Mutations in a minibinder against a DUF4365 protein

The target is a bacterial protein containing a DUF4365 domain.

Target sequence: MRHDWSRLNHMQIGRYAEYFAKMHLVLLGLDVYSAEVDDRGIDFVVRQEPDRYWDVQVKSVRKLNYVFMRKEVFRLRHNLLLALVLFEEEREPDLYLIPASRWETPDGLFVDRDYDGKASKPEYGLNLSRKRLPELDPFRFDHAGASIFGPSAPA

Starting binder, 91 residues: MKELIDKILSLFLELFAEIKIPRGDELYNGIKSKFENPEVSISDALDDAMNKADNSVERYLEYSHITKEEKDKAIKIYQKIFNVILEAKAQ

Co-folded model of the target and the binder:
């Protein structure tokens, strides 16, 4: 029952996703540090060689549902990454590494919702669907490592 | 199955009251209507209910002004919904 994700509730899936993301970042040779306080939306920190730090927020999603990050905690800064872990039954999860700066140019997949004059809180989001999922291919873990952590990559 | 669906719906009312979700009555009616719609399979209605429970609790838990006690209460109700949905899927 290794990939029976439906047995896990949302909090358990989120905990698994955090471990999954951490293990994969270790494979890139990064130093991984758990955040002591998780009320700021940052789940862990990675250190590169030389001294470059990245804040990582983890989001888990079952199937291709909408994913959101509150703007209060997910600011568009160079050293913030979203680690998106996508769960589908009977499959190992997929990991995507997405710089928060990607939301500086919103589109049909990467959405920016301010809710001006409304009660809902401002958020950034991902409008995931089977049709749009290939638009995430540049951010797949296997592809993103070099573009994010390579010698000429921005912080 | 009818008894499990009735329990799920009752727990959603309890959850939405606890988290004070805006337009909770509309969200509840949406969940209920999928269980009552003969063109929607029970499996699809259960999946929809689970997604709505997951989304509702996630949004609530991200609010900075809720106490640990409020958080724990919402999680307890959510867990009951999850368990009954899981039981219903096993039938």
């Amino acid at each position: 029952m290794r990939h029976d994700w439906s047995r896990l509730n949302h909090m358990q899936i989120g905990r698994y996703a955090e471990y999954f993301a951490k293990m994969h970042l270790v494979l890139l040779g990064l130093d991984v540090y758990s955040a002591e306080v998780d009320d700021r939306g940052i789940d862990f920190v990675v250190r590169q060689e030389p001294d470059r730090y990245w804040d990582v927020q983890v989001k888990s999603v079952r199937k291709l549902n909408y994913v959101f990050m509150r703007k209060e905690v997910f600011r568009l800064r160079h050293n913030l990454l979203l680690a998106l872990v996508l769960f589908e039954e009977e499959r190992e999860p997929d990991l995507y590494l997405i710089p928060a700066s990607r939301w500086e140019t919103p589109d049909g997949l990467f959405v920016d919702r301010d809710y001006d004059g409304k009660a809902s809180k401002p958020e950034y989001g991902l409008n995931l669907s089977r049709k749009r999922l290939p638009e995430l291919d540049p951010f797949r873990f296997d592809h993103a490592g070099a573009s994010i952590f390579g010698p000429s990559a921005p912080a | 199955m009818k008894e499990l669906i009735d329990k799920i719906l009752s727990l959603f009312l309890e959850l939405f009251a606890e988290i004070k979700i805006p337009r909770g009555d509309e969200l509840y009616n949406g969940i209920k209507s999928k269980f009552e719609n003969p063109e929607v399979s029970i499996s699809d209605a259960l999946d929809d209910a689970m997604n709505k429970a997951d989304n509702s609790v996630e949004r609530y838990l991200e609010y900075s002004h809720i106490t640990k006690e409020e958080k724990d209460k919402a999680i307890k109700i959510y867990q009951k919904i999850f368990n009954v949905i899981l039981e219903a899927k096993a039938q």

The site on the target combines a stretch of helix and loop, Ser6 to Met11, with strands and loops carrying Lys59, Arg62, Lys63, Asn65, Phe68, Arg70 and Glu123. The binder faces it with helices 3 and 4. All structures and effects on binding here are computed estimates, untested by experiment. Every mutation is in the binder, and each design is made from, and compared with, the best design so far.

Problem. Asp54 in helix 3 lies against target His10 and forms a salt bridge with target Arg62. Phe82 in helix 4 rests on target Arg7, Leu8 and Asn9. Do Asp54 to Asn and Phe82 to Met together weaken or strengthen the predicted grip?

Solution. They are predicted to weaken it greatly, and the starting design stays. The binder cannot be placed reliably on the target. Losing either the negative charge or the aromatic ring could be responsible.

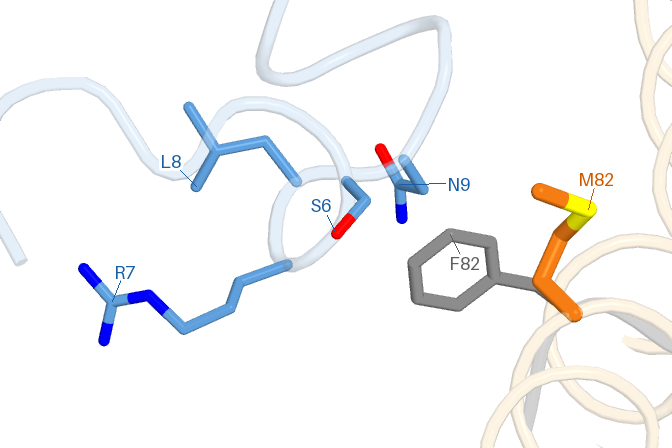
Phe82 to Met, laid onto the earlier design's pose, with the old side chain gray, the new one orange, and target Ser6, Arg7, Leu8 and Asn9 blue. These views use one predicted model apiece and draw its polar contacts as dashes; the description keeps to bonds found in a majority of the models.

Problem. Arg59 in helix 3 leans on target Phe68 and pairs with target Glu123. For Arg59 to Leu, in which direction, if any, does binding move?

Solution. Downward: predicted binding deteriorates, so Arg stays. The modelled arrangement is uncertain. Leucine could in principle cover an aromatic ring, but it cannot form a salt bridge, which probably explains the loss.

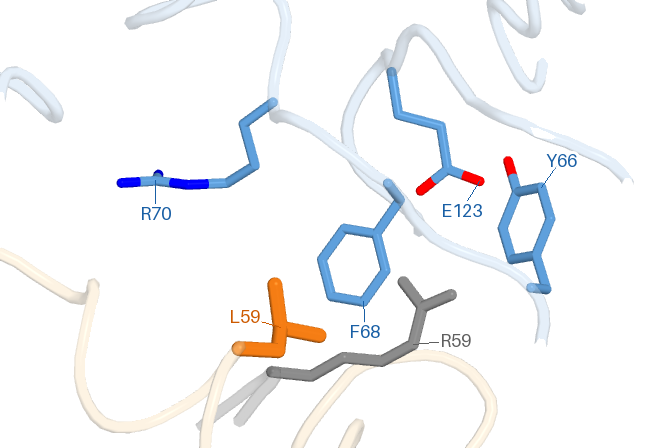
Arg59 to Leu, with target Tyr66, Phe68, Arg70 and Glu123.

Problem. Glu62 in helix 3 makes a salt bridge with target Lys59 and a backbone hydrogen bond with target Arg70, while Phe82 covers target Arg7 through Asn9. Should Glu62 to Asp with Phe82 to Tyr go into an affinity-maturation round?

Solution. No, the pair is predicted to undermine binding severely, and no dependable complex emerges. Both mutations look conservative, but Asp has less reach and Tyr adds a hydroxyl that needs room and a partner. Either might be the cause.

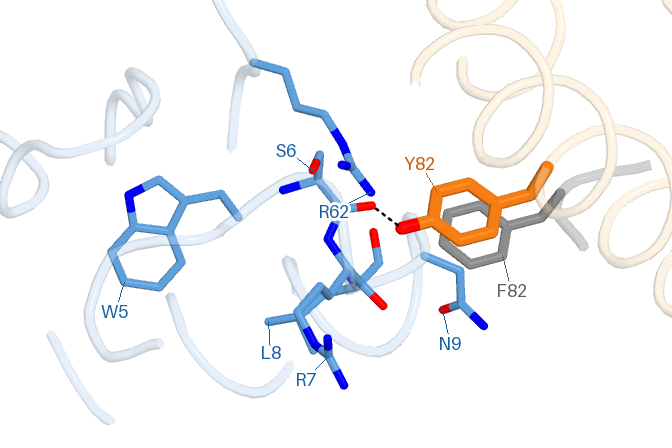
Phe82 to Tyr, with target Trp5 through Asn9 and Arg62.

Problem. Val57 in helix 3 has no consistent contact with the target. Would Val57 to Leu count as an affinity-maturing mutation?

Solution. Yes, predicted affinity rises, and Leu57 is carried forward. It just grazes target Met11. The longer hydrophobic side chain may fill space at the interface or settle the binder's own helices, since so light a contact hardly explains the gain alone.

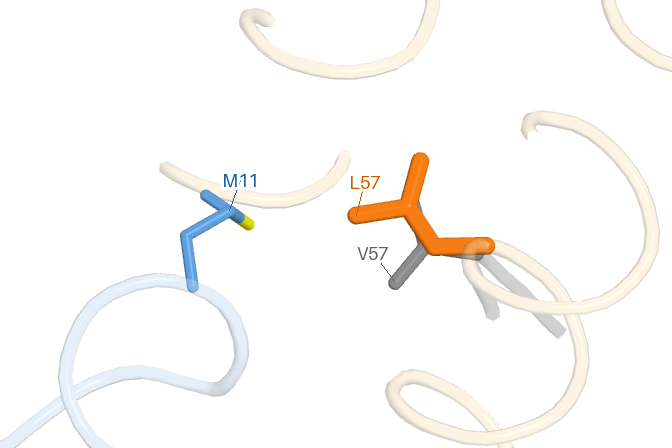
Val57 to Leu, with target Met11.

Problem. Glu58 in helix 3 hydrogen-bonds to target His10, lies against that residue and target Phe68, and pairs with target Lys59. Does Glu58 to Thr loosen or tighten the grip?

Solution. It loosens the modelled grip, so Glu stays. Thr keeps the hydrogen bond and the contact with target Phe68, but the salt bridge goes, and both this position and binder Tyr78 lose their packing against target His10. Glutamate's length and charge both appear useful.

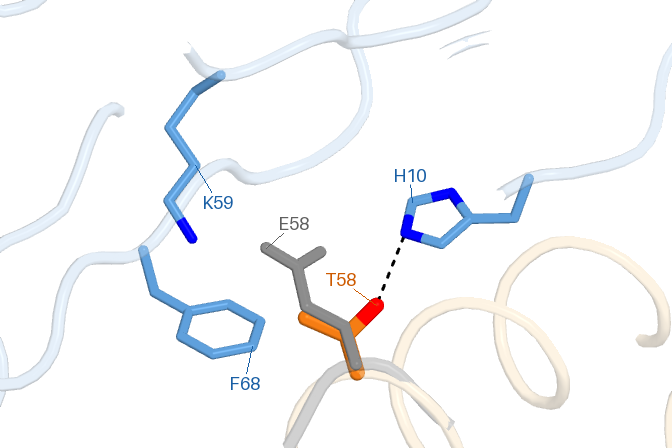
Glu58 to Thr, with target His10, Lys59 and Phe68.

Problem. In helix 4, Gln79 hydrogen-bonds to target Asn9, and Lys89 has no regular target partner. Which way, if any, do Gln79 to Met and Lys89 to Arg shift binding?

Solution. Upward: predicted binding improves, and both join Leu57 in the best design so far. Met79 lies against target Asn9, and Arg89 brushes target Ser6. Packing may be worth more here than a hydrogen bond that water can also supply, but the credit cannot be divided between the mutations.

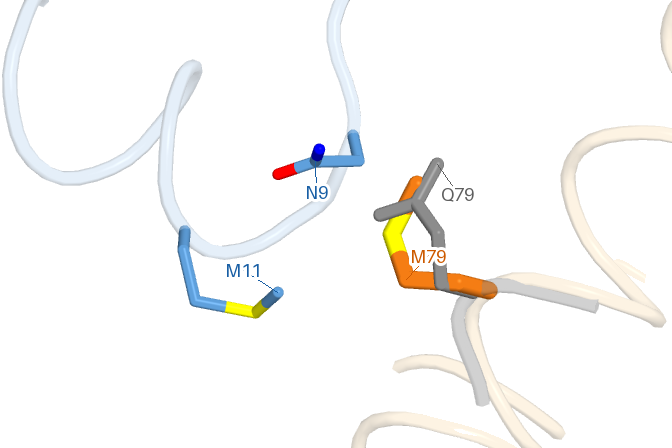
Gln79 to Met, with target Asn9 and Met11.

Problem. Tyr78 in helix 4 hydrogen-bonds to the backbone of target His10 and presses against target His10 and Met11. Does Tyr78 to Ile belong in a maturation round?

Solution. No, computed binding falls sharply, with no trustworthy placement of the binder. Isoleucine is hydrophobic, but it lacks the broad ring and the hydroxyl that probably secure this stretch of the target.

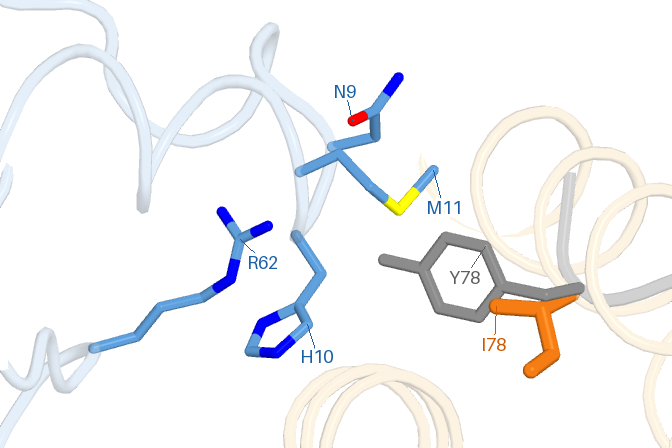
Tyr78 to Ile, laid onto the earlier design's pose, with target Asn9, His10, Met11 and Arg62.

Problem. Asn51 in helix 3 touches target Asn65, and Phe82 spans target Arg7, Leu8 and Asn9. Would Asn51 to Tyr with Phe82 to Thr mature affinity?

Solution. No, predicted affinity erodes badly. Tyr51 still touches target Asn65, but Thr82 reaches only target Asn9. Binder Glu58 loses its hold on target His10, and binder Glu62 its backbone hydrogen bond with target Arg70. New contacts from binder Tyr78 and Arg89 do not compensate. The smaller side chain at 82 is a plausible cause, though Tyr51 may contribute.

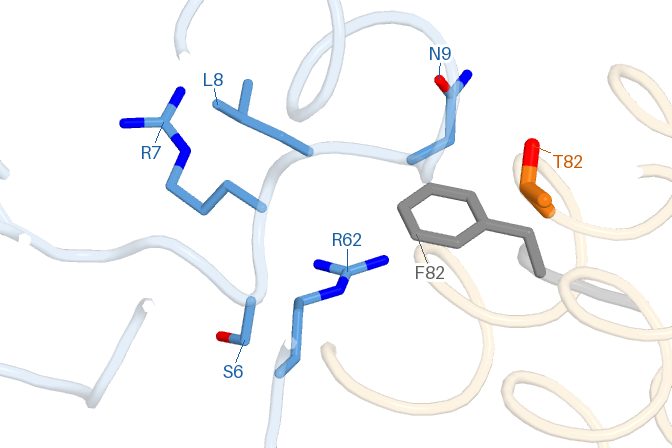
Phe82 to Thr, with target Ser6 through Asn9 and Arg62.

Problem. Asp47 in helix 3 sits against target Lys63 in a salt bridge. Does Asp47 to Leu weaken or strengthen the hold?

Solution. It is expected to weaken it, so Asp stays. Leu scarcely reaches the lysine and cannot balance its charge, the likely reason for the loss. Other contacts shift both ways: binder Tyr63 meets target Arg70, for example, while binder Glu58 loses its hydrogen bond to target His10.

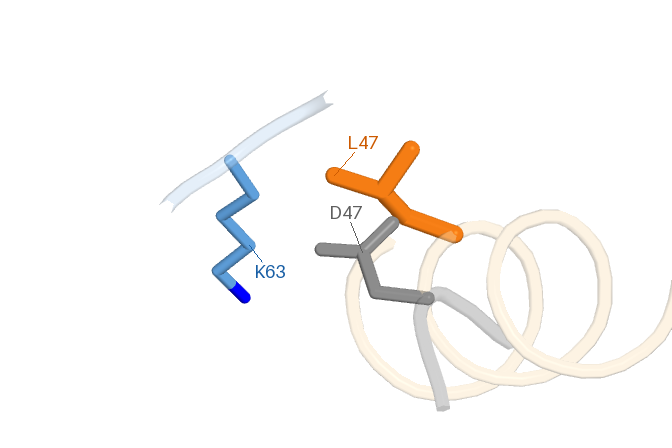
Asp47 to Leu, with target Lys63.

Problem. Lys7 in helix 1 makes no lasting target contact, and Ile75 in helix 4 skims target Met11. For Lys7 to Glu with Ile75 to Tyr, what is the direction of any change?

Solution. Downward: modelled binding deteriorates, and neither is kept. Glu7 has no target partner either. Tyr75 and binder Leu57 now rest on target Met11, but binder Tyr78 loses that contact. The new ring may crowd out a more useful one, although the charge reversal could also matter.

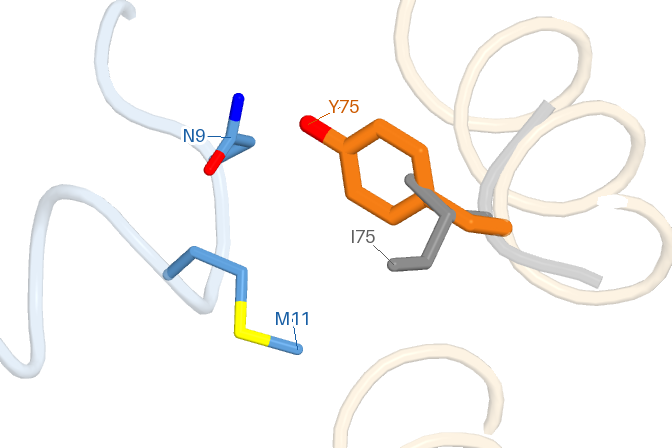
Ile75 to Tyr, with target Asn9 and Met11.

Problem. Arg89, near the end of helix 4, lightly touches target Ser6. Should Arg89 to Glu go forward for maturation?

Solution. No, it is predicted to undermine binding. Glu touches the serine just as lightly, so the contacts do not explain the result. One possibility is that a negative charge is less favorable at a helix's C-terminal end.

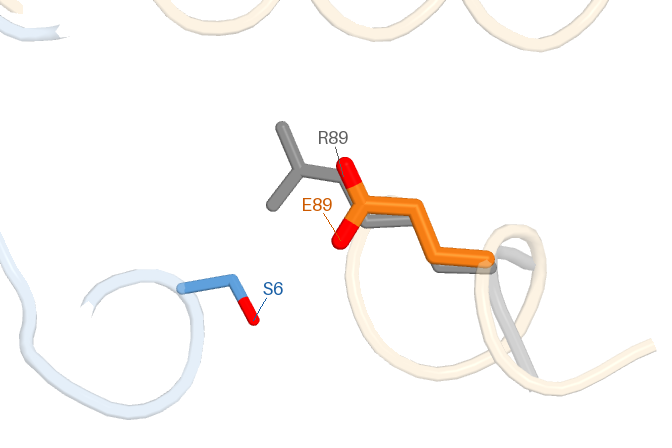
Arg89 to Glu, with target Ser6.

Problem. Met50 in helix 3 makes only glancing contact with target Arg62. Is Met50 to Thr an affinity-maturing mutation?

Solution. Yes, computed affinity improves, and Thr50 enters the best design so far. It settles against target Arg62, while binder Tyr78 gains contact with target Asn9 and binder Met79 with target Met11. The shorter side chain may let the two surfaces fit more closely.

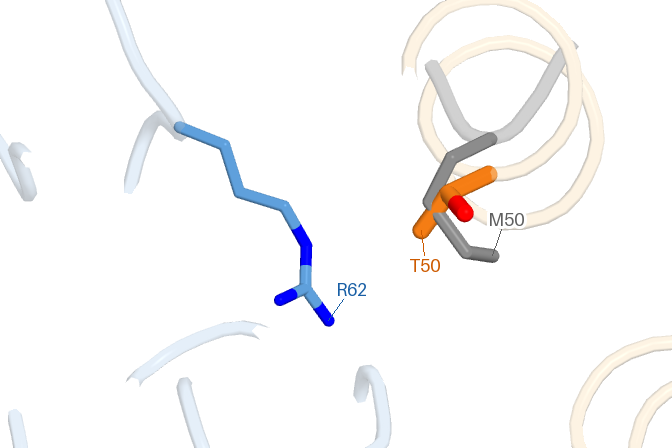
Met50 to Thr, with target Arg62.

Problem. Tyr78 now covers target Asn9, His10 and Met11 and hydrogen-bonds to the backbone of that histidine. Does Tyr78 to Leu weaken or strengthen the grip?

Solution. It weakens the predicted grip greatly, so Tyr stays. The binder's position on the target becomes uncertain. Leu branches differently from Ile yet fares similarly, which suggests that the missing ring and hydroxyl matter more than the shape of the aliphatic replacement.

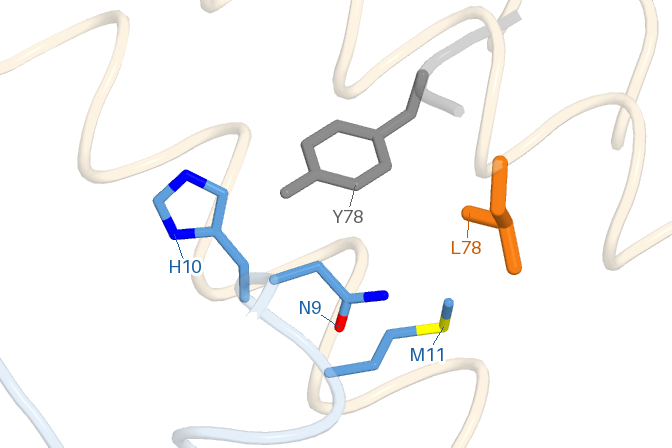
Tyr78 to Leu, with target Asn9, His10 and Met11.

Problem. Ser43 in helix 3 has no stable contact with the target. For Ser43 to Lys, which way, if any, does binding move?

Solution. Neither way: predicted binding is essentially unchanged, and Ser stays. Lys43 brings its positive charge near target Lys63, and binder Asn55 loses contact with target Phe68. Flexible lysines exposed to water may tolerate such proximity.

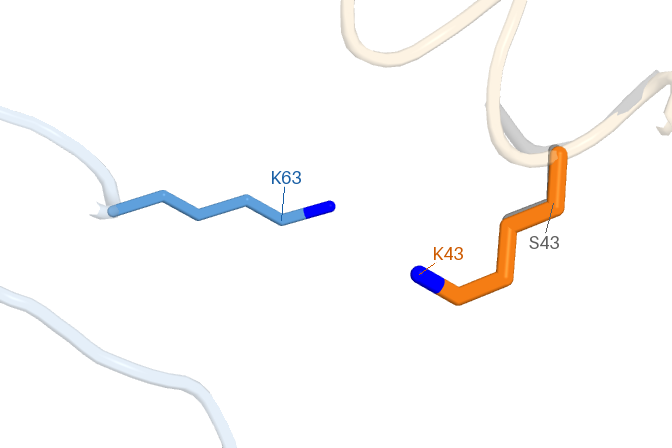
Ser43 to Lys, with target Lys63.

Problem. Val84 in helix 4 has no regular partner on the target. Should Val84 to Thr go into a maturation round?

Solution. It is optional, as computed binding seems unaffected, and Val stays. Thr makes no consistent target contact either. The two side chains are close in size and shape, so the swap probably disturbs little.

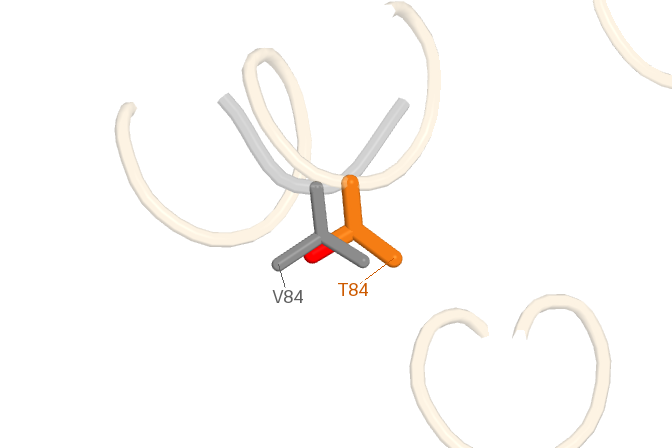
Val84 to Thr, with no target residue close enough to be drawn.

Problem. In helix 3, Arg59 rests on target Phe68, pairs with target Glu123 and lies near the like charge of target Arg70. Binder Glu62 lies against that arginine and forms salt bridges with it and target Lys59. Would Arg59 to Glu with Glu62 to Gln mature affinity?

Solution. No, predicted affinity erodes severely, and the complex cannot be modelled reliably. Glu59 would be expected to repel target Glu123, and neutral Gln62 cannot keep the salt bridges. Any relief of repulsion near target Arg70 seems outweighed, though the effects of the two mutations cannot be separated.

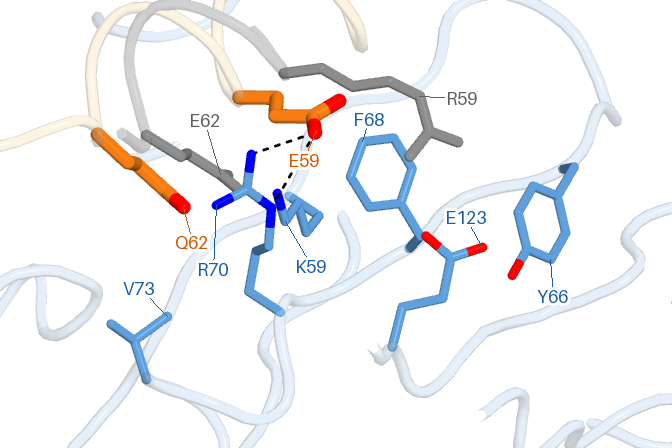
Glu62 to Gln and Arg59 to Glu, with target Lys59, Tyr66, Phe68, Arg70, Val73 and Glu123.

Problem. Tyr63, in the loop after helix 3, leans on target Lys121, and binder Arg89 now sits against target Ser6. Do Tyr63 to Phe and Arg89 to Gln loosen or tighten the grip?

Solution. They loosen the modelled grip, and neither is kept. Phe63 leaves target Lys121 and only grazes target Arg70, while Gln89 merely brushes target Ser6. Binder Asp47 gains packing against target Lys63 without making up the difference. The lost hydroxyl, the lost positive charge or both may be responsible.

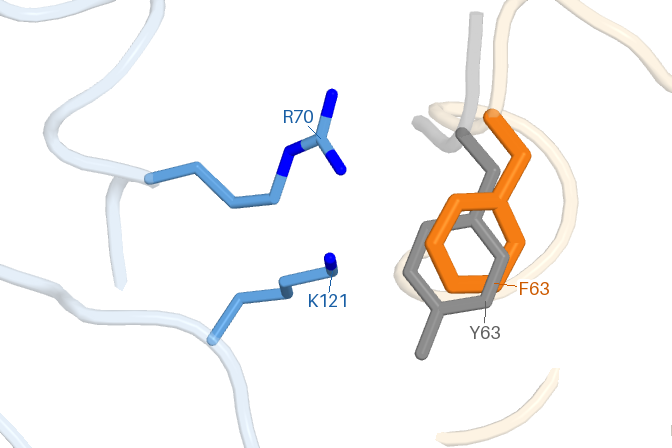
Tyr63 to Phe, with target Arg70 and Lys121.

The best design overall carries Met50 to Thr, Val57 to Leu, Gln79 to Met and Lys89 to Arg. It is predicted to bind far better than the starting design, and its interface is modelled with confidence.

Final binder: MKELIDKILSLFLELFAEIKIPRGDELYNGIKSKFENPEVSISDALDDATNKADNSLERYLEYSHITKEEKDKAIKIYMKIFNVILEARAQ

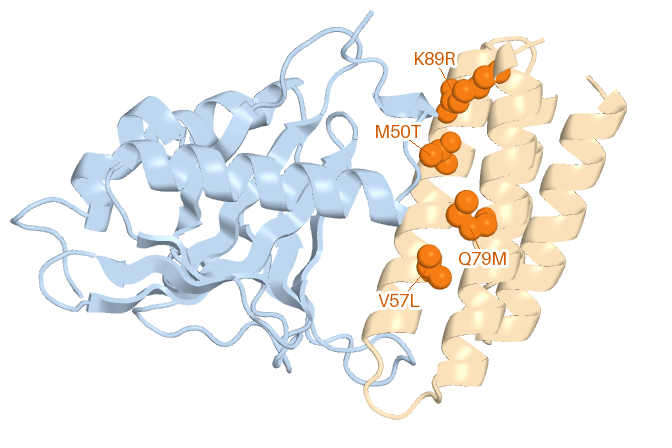
The whole final complex, with the target pale blue, the binder pale orange and the side chains that differ from the start as orange spheres.

What does this target want from a binder? Along helix 3, the predictions favor matched charges: binder Asp47 for target Lys63, binder Asp54 for target Arg62, binder Glu58 for target Lys59, binder Glu62 for target Lys59 and Arg70, and binder Arg59 for target Glu123. Single mutations support the choices at 47, 58 and 59, while the evidence at 54 and 62 comes only from paired mutations. On the same helix, they favor a compact Thr at 50 and Leu over Val at 57.

On helix 4, the predictions favor aromatic side chains against target Arg7 through Met11. Tyr78, with its ring and its hydrogen bond, is the clearest case. Every design that replaces Phe82 also fares far worse, though each carries a second mutation. Met79 and Arg89 are favored as a pair, while positions 43 and 84 tolerate the substitutions tried. The changes to avoid are those that remove or reverse the paired charges, put an aliphatic side chain at 78 or an acid at 89, or, less certainly, add bulk at 75 that may displace binder Tyr78 from target Met11.